# Substitutions in a nanobody against a DUF6915 domain-containing protein

The nanobody covered a surface of a bacterial DUF6915 domain-containing protein comprising a helix with two adjacent glutamates, the end of a second helix, and a strand leading into a loop. All structures and binding outcomes were computed, and none were measured.

Target: MAHPYHHAVSSARTFGGQPEEYLPIHNWFDQTKAHLPDVRHRALLHSSFGIFLCEQVFGATLTLATGRQVPVRLIGEQHVREDMGGEIPTVQDWLGDLPLRPWMTRGAARLSEEGT

Starting nanobody: EVQLVESGGGLVQPGGSLRLSCAASGVNSSNSIMGWFRQAPGKGREFVATHVIYEGEERTNYADSVKGRFTISRDNAGNSVYLQMNSLRAEDTAVYYCLFKRLRYGIGSGGTNYWGQGTQVTVSS

Computed backbone of the complex, before any changes:
Amino acid sequence: MAHPYHHAVSSARTFGGQPEEYLPIHNWFDQTKAHLPDVRHRALLHSSFGIFLCEQVFGATLTLATGRQVPVRLIGEQHVREDMGGEIPTVQDWLGDLPLRPWMTRGAARLSEEGT
Amino acid sequence: EVQLVESGGGLVQPGGSLRLSCAASGVNSSNSIMGWFRQAPGKGREFVATHVIYEGEERTNYADSVKGRFTISRDNAGNSVYLQMNSLRAEDTAVYYCLFKRLRYGIGSGGTNYWGQGTQVTVSS
Repeated sequence: MAHPYHHAVSSARTFGGQPEEYLPIHNWFDQTKAHLPDVRHRALLHSSFGIFLCEQVFGATLTLATGRQVPVRLIGEQHVREDMGGEIPTVQDWLGDLPLRPWMTRGAARLSEEGT
Repeated sequence: EVQLVESGGGLVQPGGSLRLSCAASGVNSSNSIMGWFRQAPGKGREFVATHVIYEGEERTNYADSVKGRFTISRDNAGNSVYLQMNSLRAEDTAVYYCLFKRLRYGIGSGGTNYWGQGTQVTVSS
């Protein structure tokens, strides 16, 4: 399990600045640990879609104390690749085999009643 | 509105000591960086030291050129940061600027840096 500070150090080495400037972004990716206690928490944000959401939350660039602007997409890609063995999974990669449950669709019983 | 007021600069002999202070108003000290950058004539602003509070934990960072000589500290109750500068050298001569930066970014925000006006430190015999 990667520690958020480790990712922040990697970002500072790659893009400059201090590791702590990157902590809000890296911590955001790992916030899901509070909701699922094993590595499967990463299904929620460790994906190409999670990187897209990261840009929506933090904007296109992070401005460092030096004034340098770092693309948030690159920070997100670094986080996900570091945690996912160099890969950036898609939502399909994570969720494609998820068993369907009755609560995922409200219309199953209604469709049965109405016939085909 | 964030406001930063530096104090404690001055003239000092090589080997001497100074203590810089920076009082921040209009801030929440949780989840933030406070620290010091410096700028010598004709040079860019360079990192000196930061004190970080993030999710209840504290970290300090120092430039290699000041490690062992400078100590950063922070008064959480007053939102003030201090830089104790010992064993001062001529190359420490610069304008020292206080930095404040929030580490809880808002929607669409990539962080904002707030700077004080600076305080002059001169190390000369």

Numbering is sequential along each chain, not by an antibody scheme. Each round made substitutions in the working design, the best nanobody so far, and was judged against it.

## Round 1: Leu103Phe

Leu103, in CDR3, lay against target Glu20 and Pro24. Modelled with the target, the phenylalanine variant seemed a far weaker binder. No reliable complex emerged, perhaps because the ring crowded the helix.

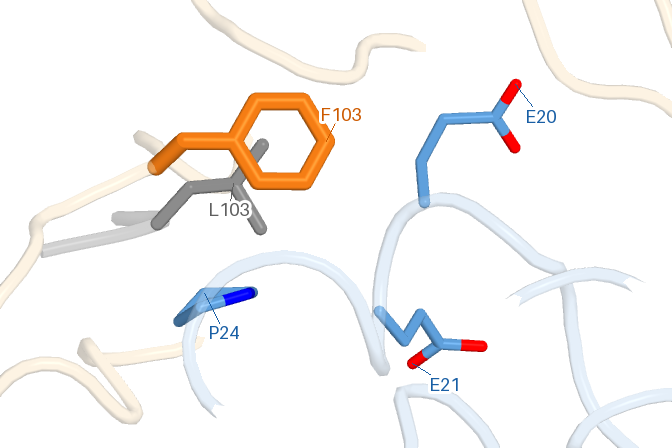
Leu103Phe, old side chain gray and new orange, with target Glu20, Glu21 and Pro24 in blue. The close-ups each come from a single predicted structure, whose polar contacts are dashed; the discussion ignores those that don't recur across predictions.

## Round 2: Asn28Asp

Asn28, in CDR1, had no consistent target contact. The mutant looked like an improvement in predicted binding and became the working design. Asp28 also stayed clear, and binder Tyr54 lost its packing against target Pro24. The contacts did not explain the gain.

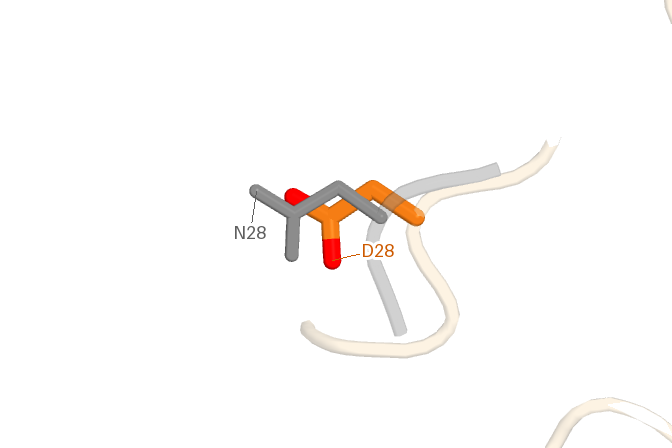
Asn28Asp, with no target residue near enough to draw.

## Round 3: Ile33Tyr

Ile33, in CDR1, grazed target Glu21. With tyrosine introduced, predicted binding was greatly weakened. Tyr33 met target Glu20 and the nanobody shifted, gaining a contact with target Pro24 but losing others with Gln18, Glu20 and Thr66. The larger ring probably forced the move.

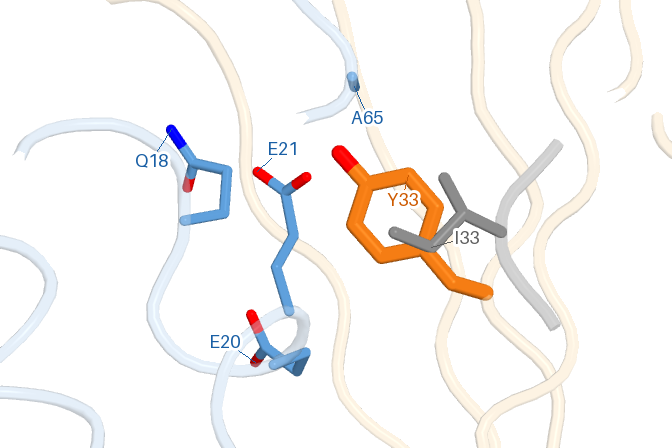
Ile33Tyr with target Gln18, Glu20, Glu21 and Ala65.

## Round 4: Val52Gln/Leu99Asn/Lys101Arg/Gly111Glu

Val52, in CDR2, contacted target Glu20. In CDR3, Lys101 salt-bridged target Glu21 and hydrogen-bonded the Thr63 backbone, while Leu99 and Gly111 brushed target Ala65 and Thr63, respectively. The modelled variant seemed a much weaker binder. Its placement was uncertain, possibly because arginine could not reproduce the lysine's bonds.

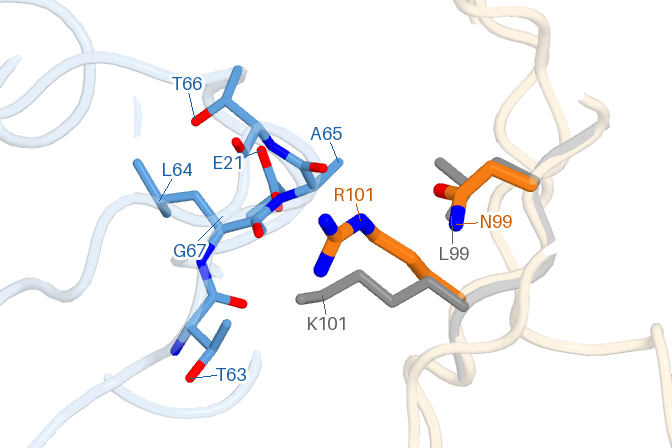
Lys101Arg/Leu99Asn overlaid on the earlier pose, with target Glu21, Thr63 and Ala65.

## Round 5: Asp28Asn/Ser29Val/Arg104Asn/Tyr105Ile

Of these residues, only Tyr105 in CDR3 steadily engaged the target, bonding to its Glu21 backbone and nestling against Pro24, Phe58 and Leu62. In prediction, the mutant looked like a large step backward. It did not dock convincingly, plausibly through loss of the tyrosine, although reverting Asp28 may have contributed.

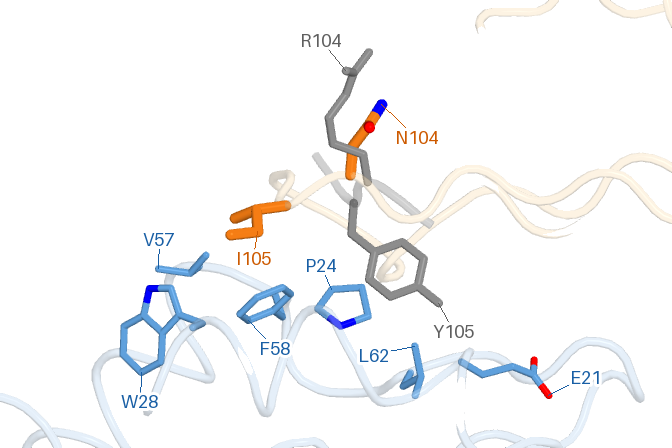
Tyr105Ile/Arg104Asn with target Glu21, Pro24, Phe58 and Leu62.

## Round 6: Tyr54Asn/Gly110Ile/Asn113Leu

Tyr54, in CDR2, touched target His3 and Leu23 and hydrogen-bonded Asn27. In CDR3, Gly110 paired backbone to backbone with target Phe58 and Thr63, while Asn113 bonded the target's Leu64 backbone and touched Ala65. With these substitutions, computed binding fell sharply. No dependable pose remained, suggesting that some of those bonds anchored the loops.

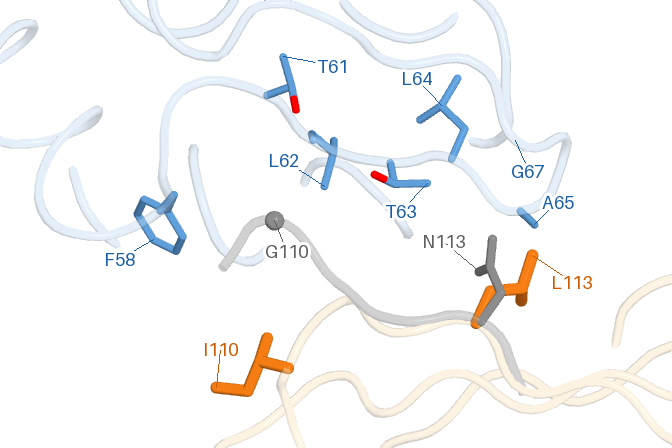
Gly110Ile/Asn113Leu overlaid on the earlier pose, with target Phe58, Thr63 and Leu64.

## Round 7: Tyr54Ile/Glu55Asp/Gly110Tyr

Tyr54 and Glu55 both engaged target His3 and Asn27, and Gly110 adjoined the target strand. The modelled variant appeared to bind far more weakly. It could not be placed reliably, and a ring replacing glycine may have obstructed backbone pairing.

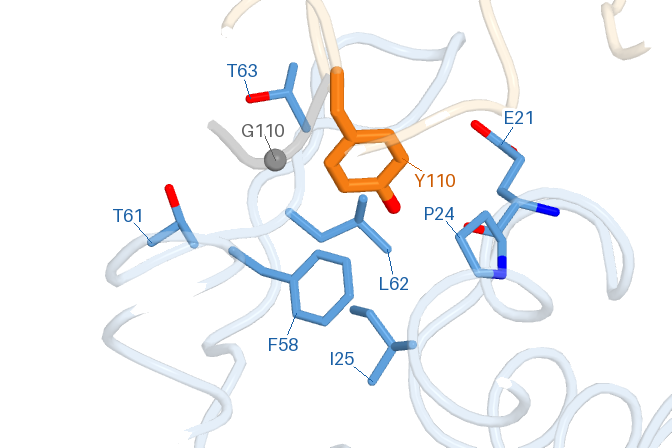
Gly110Tyr overlaid on the earlier pose, with target Phe58, Leu62 and Thr63.

## Round 8: Ile107Pro

Ile107, in CDR3, skimmed target Gln56 and Val57. The mutant looked neutral in prediction and was not retained. Proline made the same glancing contacts, suggesting that this side chain contributed little.

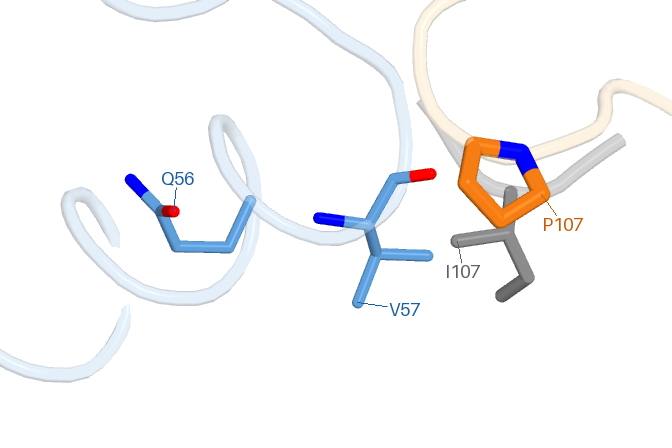
Ile107Pro with target Gln56 and Val57.

## Round 9: Tyr54Asn/Gly110Ser/Gly111Ile

Tyr54 bonded target Asn27, and both glycines lay by target Thr63. Once they were replaced, predicted binding was severely weakened. The complex was ill defined, perhaps because aromatic packing was lost or added side chains held CDR3 off the strand.

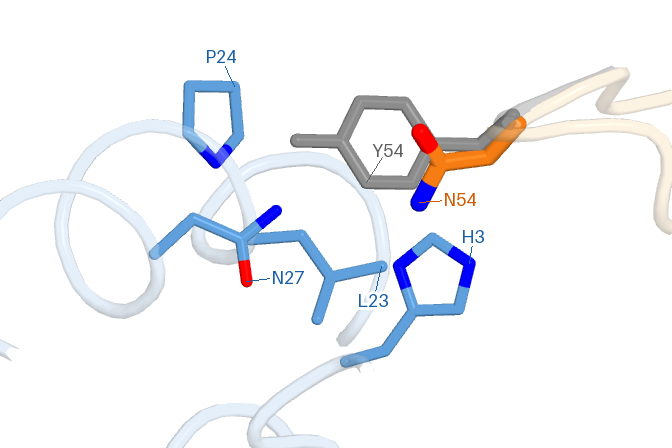
Tyr54Asn overlaid on the earlier pose, with target His3, Leu23 and Asn27.

## Round 10: Val52Ile

Val52 rested against target Glu20. The modelled isoleucine variant seemed a far weaker binder. Ile52 kept that contact, but binder Arg59 lost its own packing there. The extra methyl group may have disturbed Arg59 in this background, though that hardly explained so large a drop.

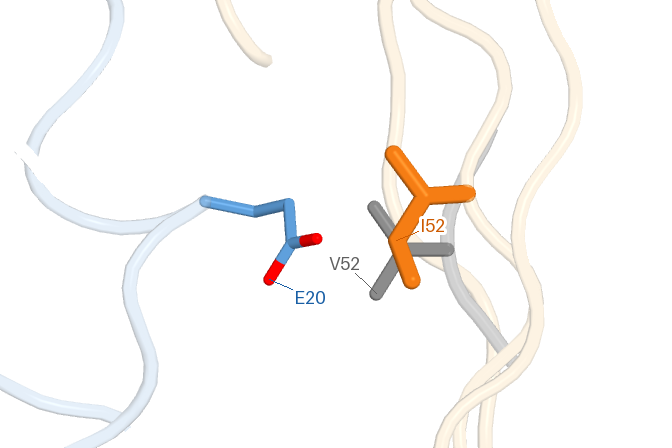
Val52Ile with target Glu20.

## Round 11: Val52Ile/Glu55Gln/Tyr105Thr

Val52 touched target Glu20, Glu55 bonded target His3 and Asn27, and Tyr105 covered the target's hydrophobic patch around Phe58. The mutant looked like a major setback for predicted binding. No credible pose was found, and threonine was probably too short to span the patch.

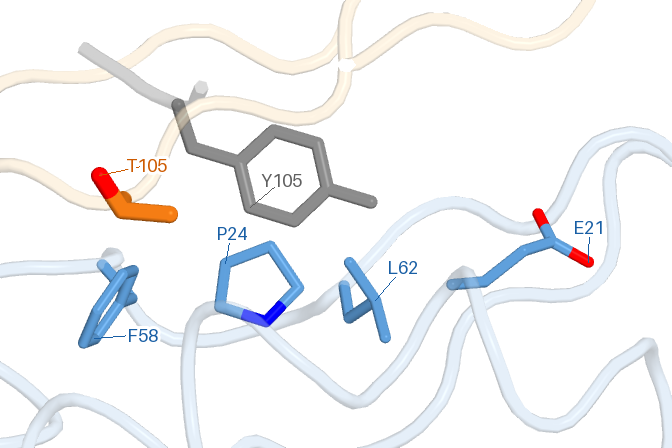
Tyr105Thr overlaid on the earlier pose, with target Pro24, Phe58 and Leu62.

## Round 12: Ile33Pro/Val52Leu/Tyr54Glu/Lys101Arg

Ile33 and Lys101 met target Glu21, Val52 met target Glu20, and Tyr54 reached target His3, Leu23 and Asn27. With all four changed, computed binding dropped steeply. Docking was inconclusive, and a new carboxylate near the acidic helix was one possible cause.

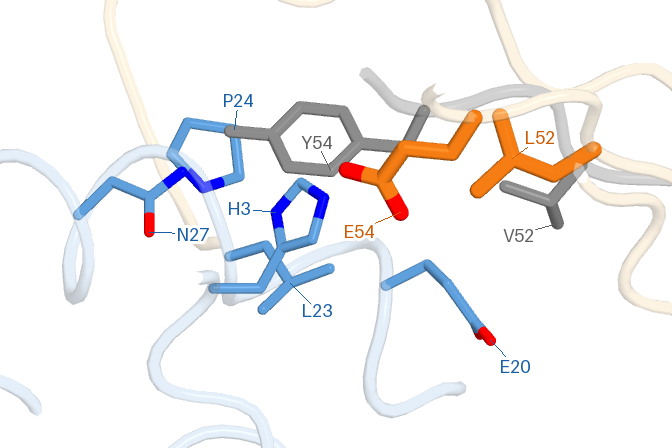
Tyr54Glu/Val52Leu overlaid on the earlier pose, with target Glu20, Leu23 and Asn27.

## Round 13: Leu103Arg/Tyr105Glu/Ile107Asn/Gly110Lys

This CDR3 stretch ran from target Glu20 across the hydrophobic patch to Val57 and Thr63. In the model, the variant seemed a much poorer binder. It had no well-defined position, likely because charged side chains suited neither the patch nor close backbone pairing.

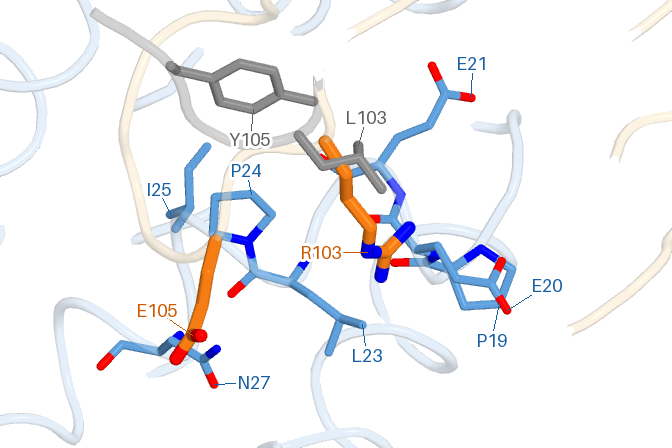
Tyr105Glu/Leu103Arg overlaid on the earlier pose, with target Glu20, Glu21 and Pro24.

## Round 14: Arg102Pro/Arg104Asn/Ser109Asn

Neither CDR3 arginine consistently touched the target, and Ser109 grazed target Val57, Phe58 and Gly59. The mutant looked like an advance in predicted binding and was carried forward. Pro102 and Asn104 stayed clear, and Asn109 remained peripheral. Lys101 gained packing against target Glu21, while Leu103 loosened from target Glu20. Proline may have stiffened the loop, but no substitution was tested alone.

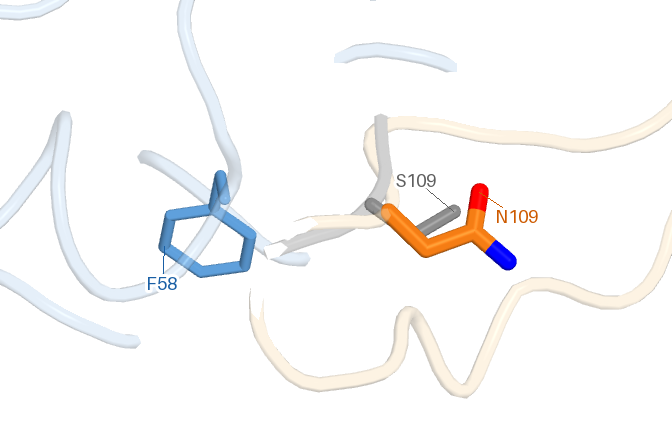
Ser109Asn with target Phe58.

## Round 15: Ile33Ala/Glu55Asp/Leu103Phe

Ile33 now pressed against target Glu21, Glu55 bonded target Asn27, and Leu103 skimmed the same helix. With these substitutions, predicted binding was greatly reduced. No reliable complex formed, consistent with the effect of Leu103Phe alone, though the two shortened side chains may also have mattered.

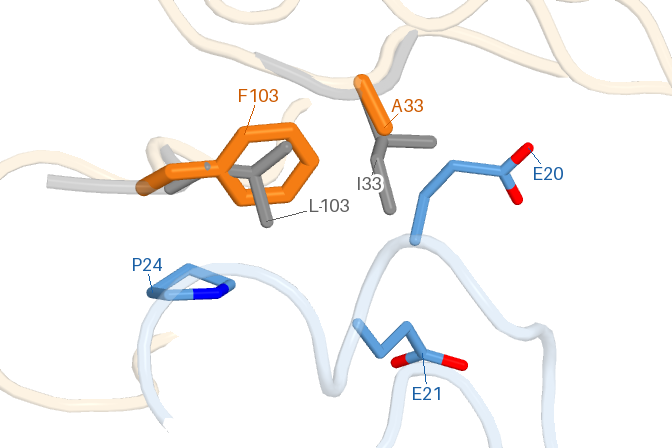
Leu103Phe/Ile33Ala overlaid on the earlier pose, with target Glu20, Glu21 and Pro24.

## Round 16: Thr50Leu/Lys101Asn/Tyr105Ile

Thr50, in CDR2, hydrogen-bonded target Gln18, while Lys101 and Tyr105 both held target Glu21. The modelled variant seemed a far weaker binder. Its pose was unresolved, plausibly because a salt bridge, hydrogen bonds and aromatic packing were removed together.

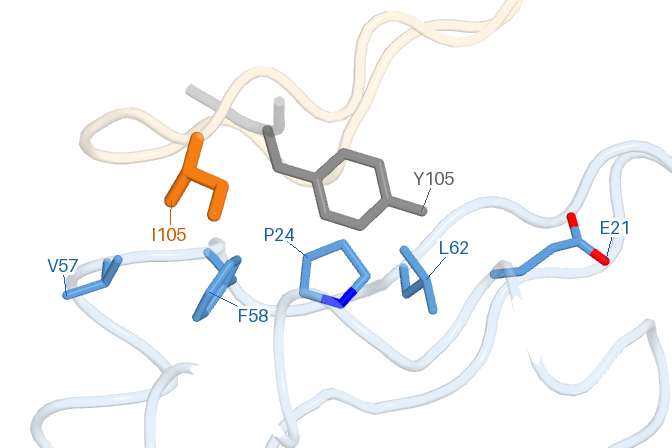
Tyr105Ile with target Glu21, Pro24, Phe58 and Leu62.

## Round 17: Val52Ile/Glu57Gln/Ile107Pro/Thr112Ile

Val52 contacted target Glu20, and Ile107 brushed target Gln56 and Val57. Glu57 in CDR2 and Thr112 in CDR3 had no lasting contacts. The mutant looked like an improvement in predicted binding and was kept.

Ile52 reached target Gln18 as well as Glu20, Pro107 grazed target Val57, and Gln57 and Ile112 stayed clear. Binder Tyr54, Arg59 and Leu99 gained contacts with target Glu20, Gln18 and Ala65, respectively, while binder Phe37, Phe47 and Glu55 lost theirs with target Ala65, Gln18 and Asn27. Alone, Val52Ile had been strongly unfavorable and Ile107Pro neutral, so the gain presumably depended on the other substitutions or the altered background.

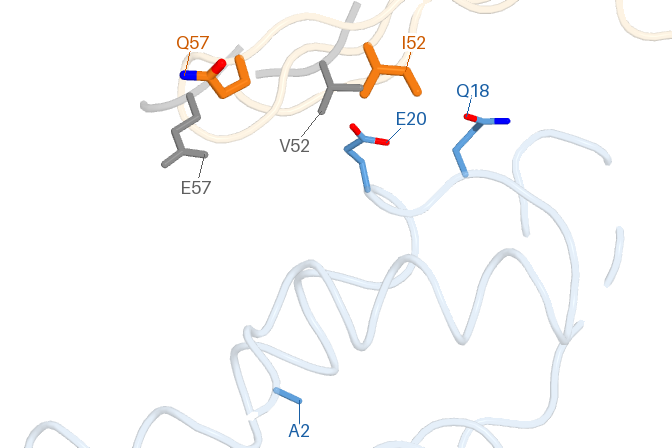
Val52Ile/Glu57Gln with target Ala2, Gln18 and Glu20.

## The combined substitutions

The best design carried Asn28Asp/Val52Ile/Glu57Gln/Arg102Pro/Arg104Asn/Ile107Pro/Ser109Asn/Thr112Ile. Its interface was confidently modelled, and it was predicted to bind far better than the starting nanobody.

Final nanobody: EVQLVESGGGLVQPGGSLRLSCAASGVDSSNSIMGWFRQAPGKGREFVATHIIYEGQERTNYADSVKGRFTISRDNAGNSVYLQMNSLRAEDTAVYYCLFKPLNYGPGNGGINYWGQGTQVTVSS

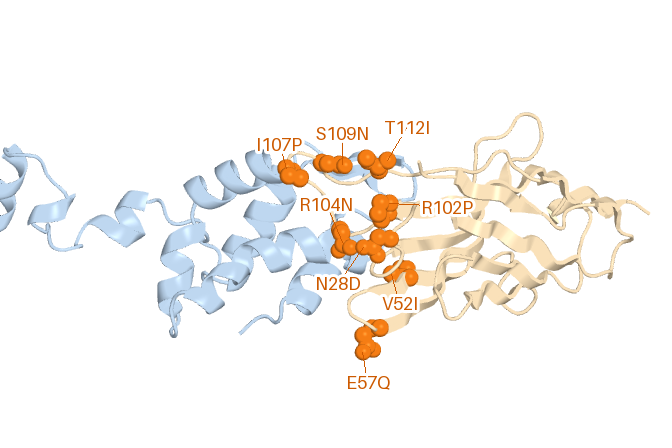
The final complex, target pale blue and binder pale orange, with side chains differing from the start as orange spheres.

## What the predictions favored

The predictions favored a CDR3 with tyrosine at 105 over target Pro24, Phe58 and Leu62, and lysine at 101 linking target Glu21 and Thr63. Binder Gly108, Gly110 and Asn113 hydrogen-bonded to the target backbone. Along the acidic helix, the preferred binder had aliphatic residues at 33, 52 and 103, tyrosine at 54 bonding target Asn27, arginine at 59 pairing with target Glu20, and asparagine at 61 bonding target Gln18. Most of these preferences rested on contacts and grouped substitutions rather than isolated tests.

The predictions disfavored the aromatic residues tried at binder positions 33 and 103, isoleucine introduced alone at 52, and every combination replacing Tyr54, Lys101, Tyr105 or Gly110. They favored leaving those anchors intact and varying residues with little or no target contact.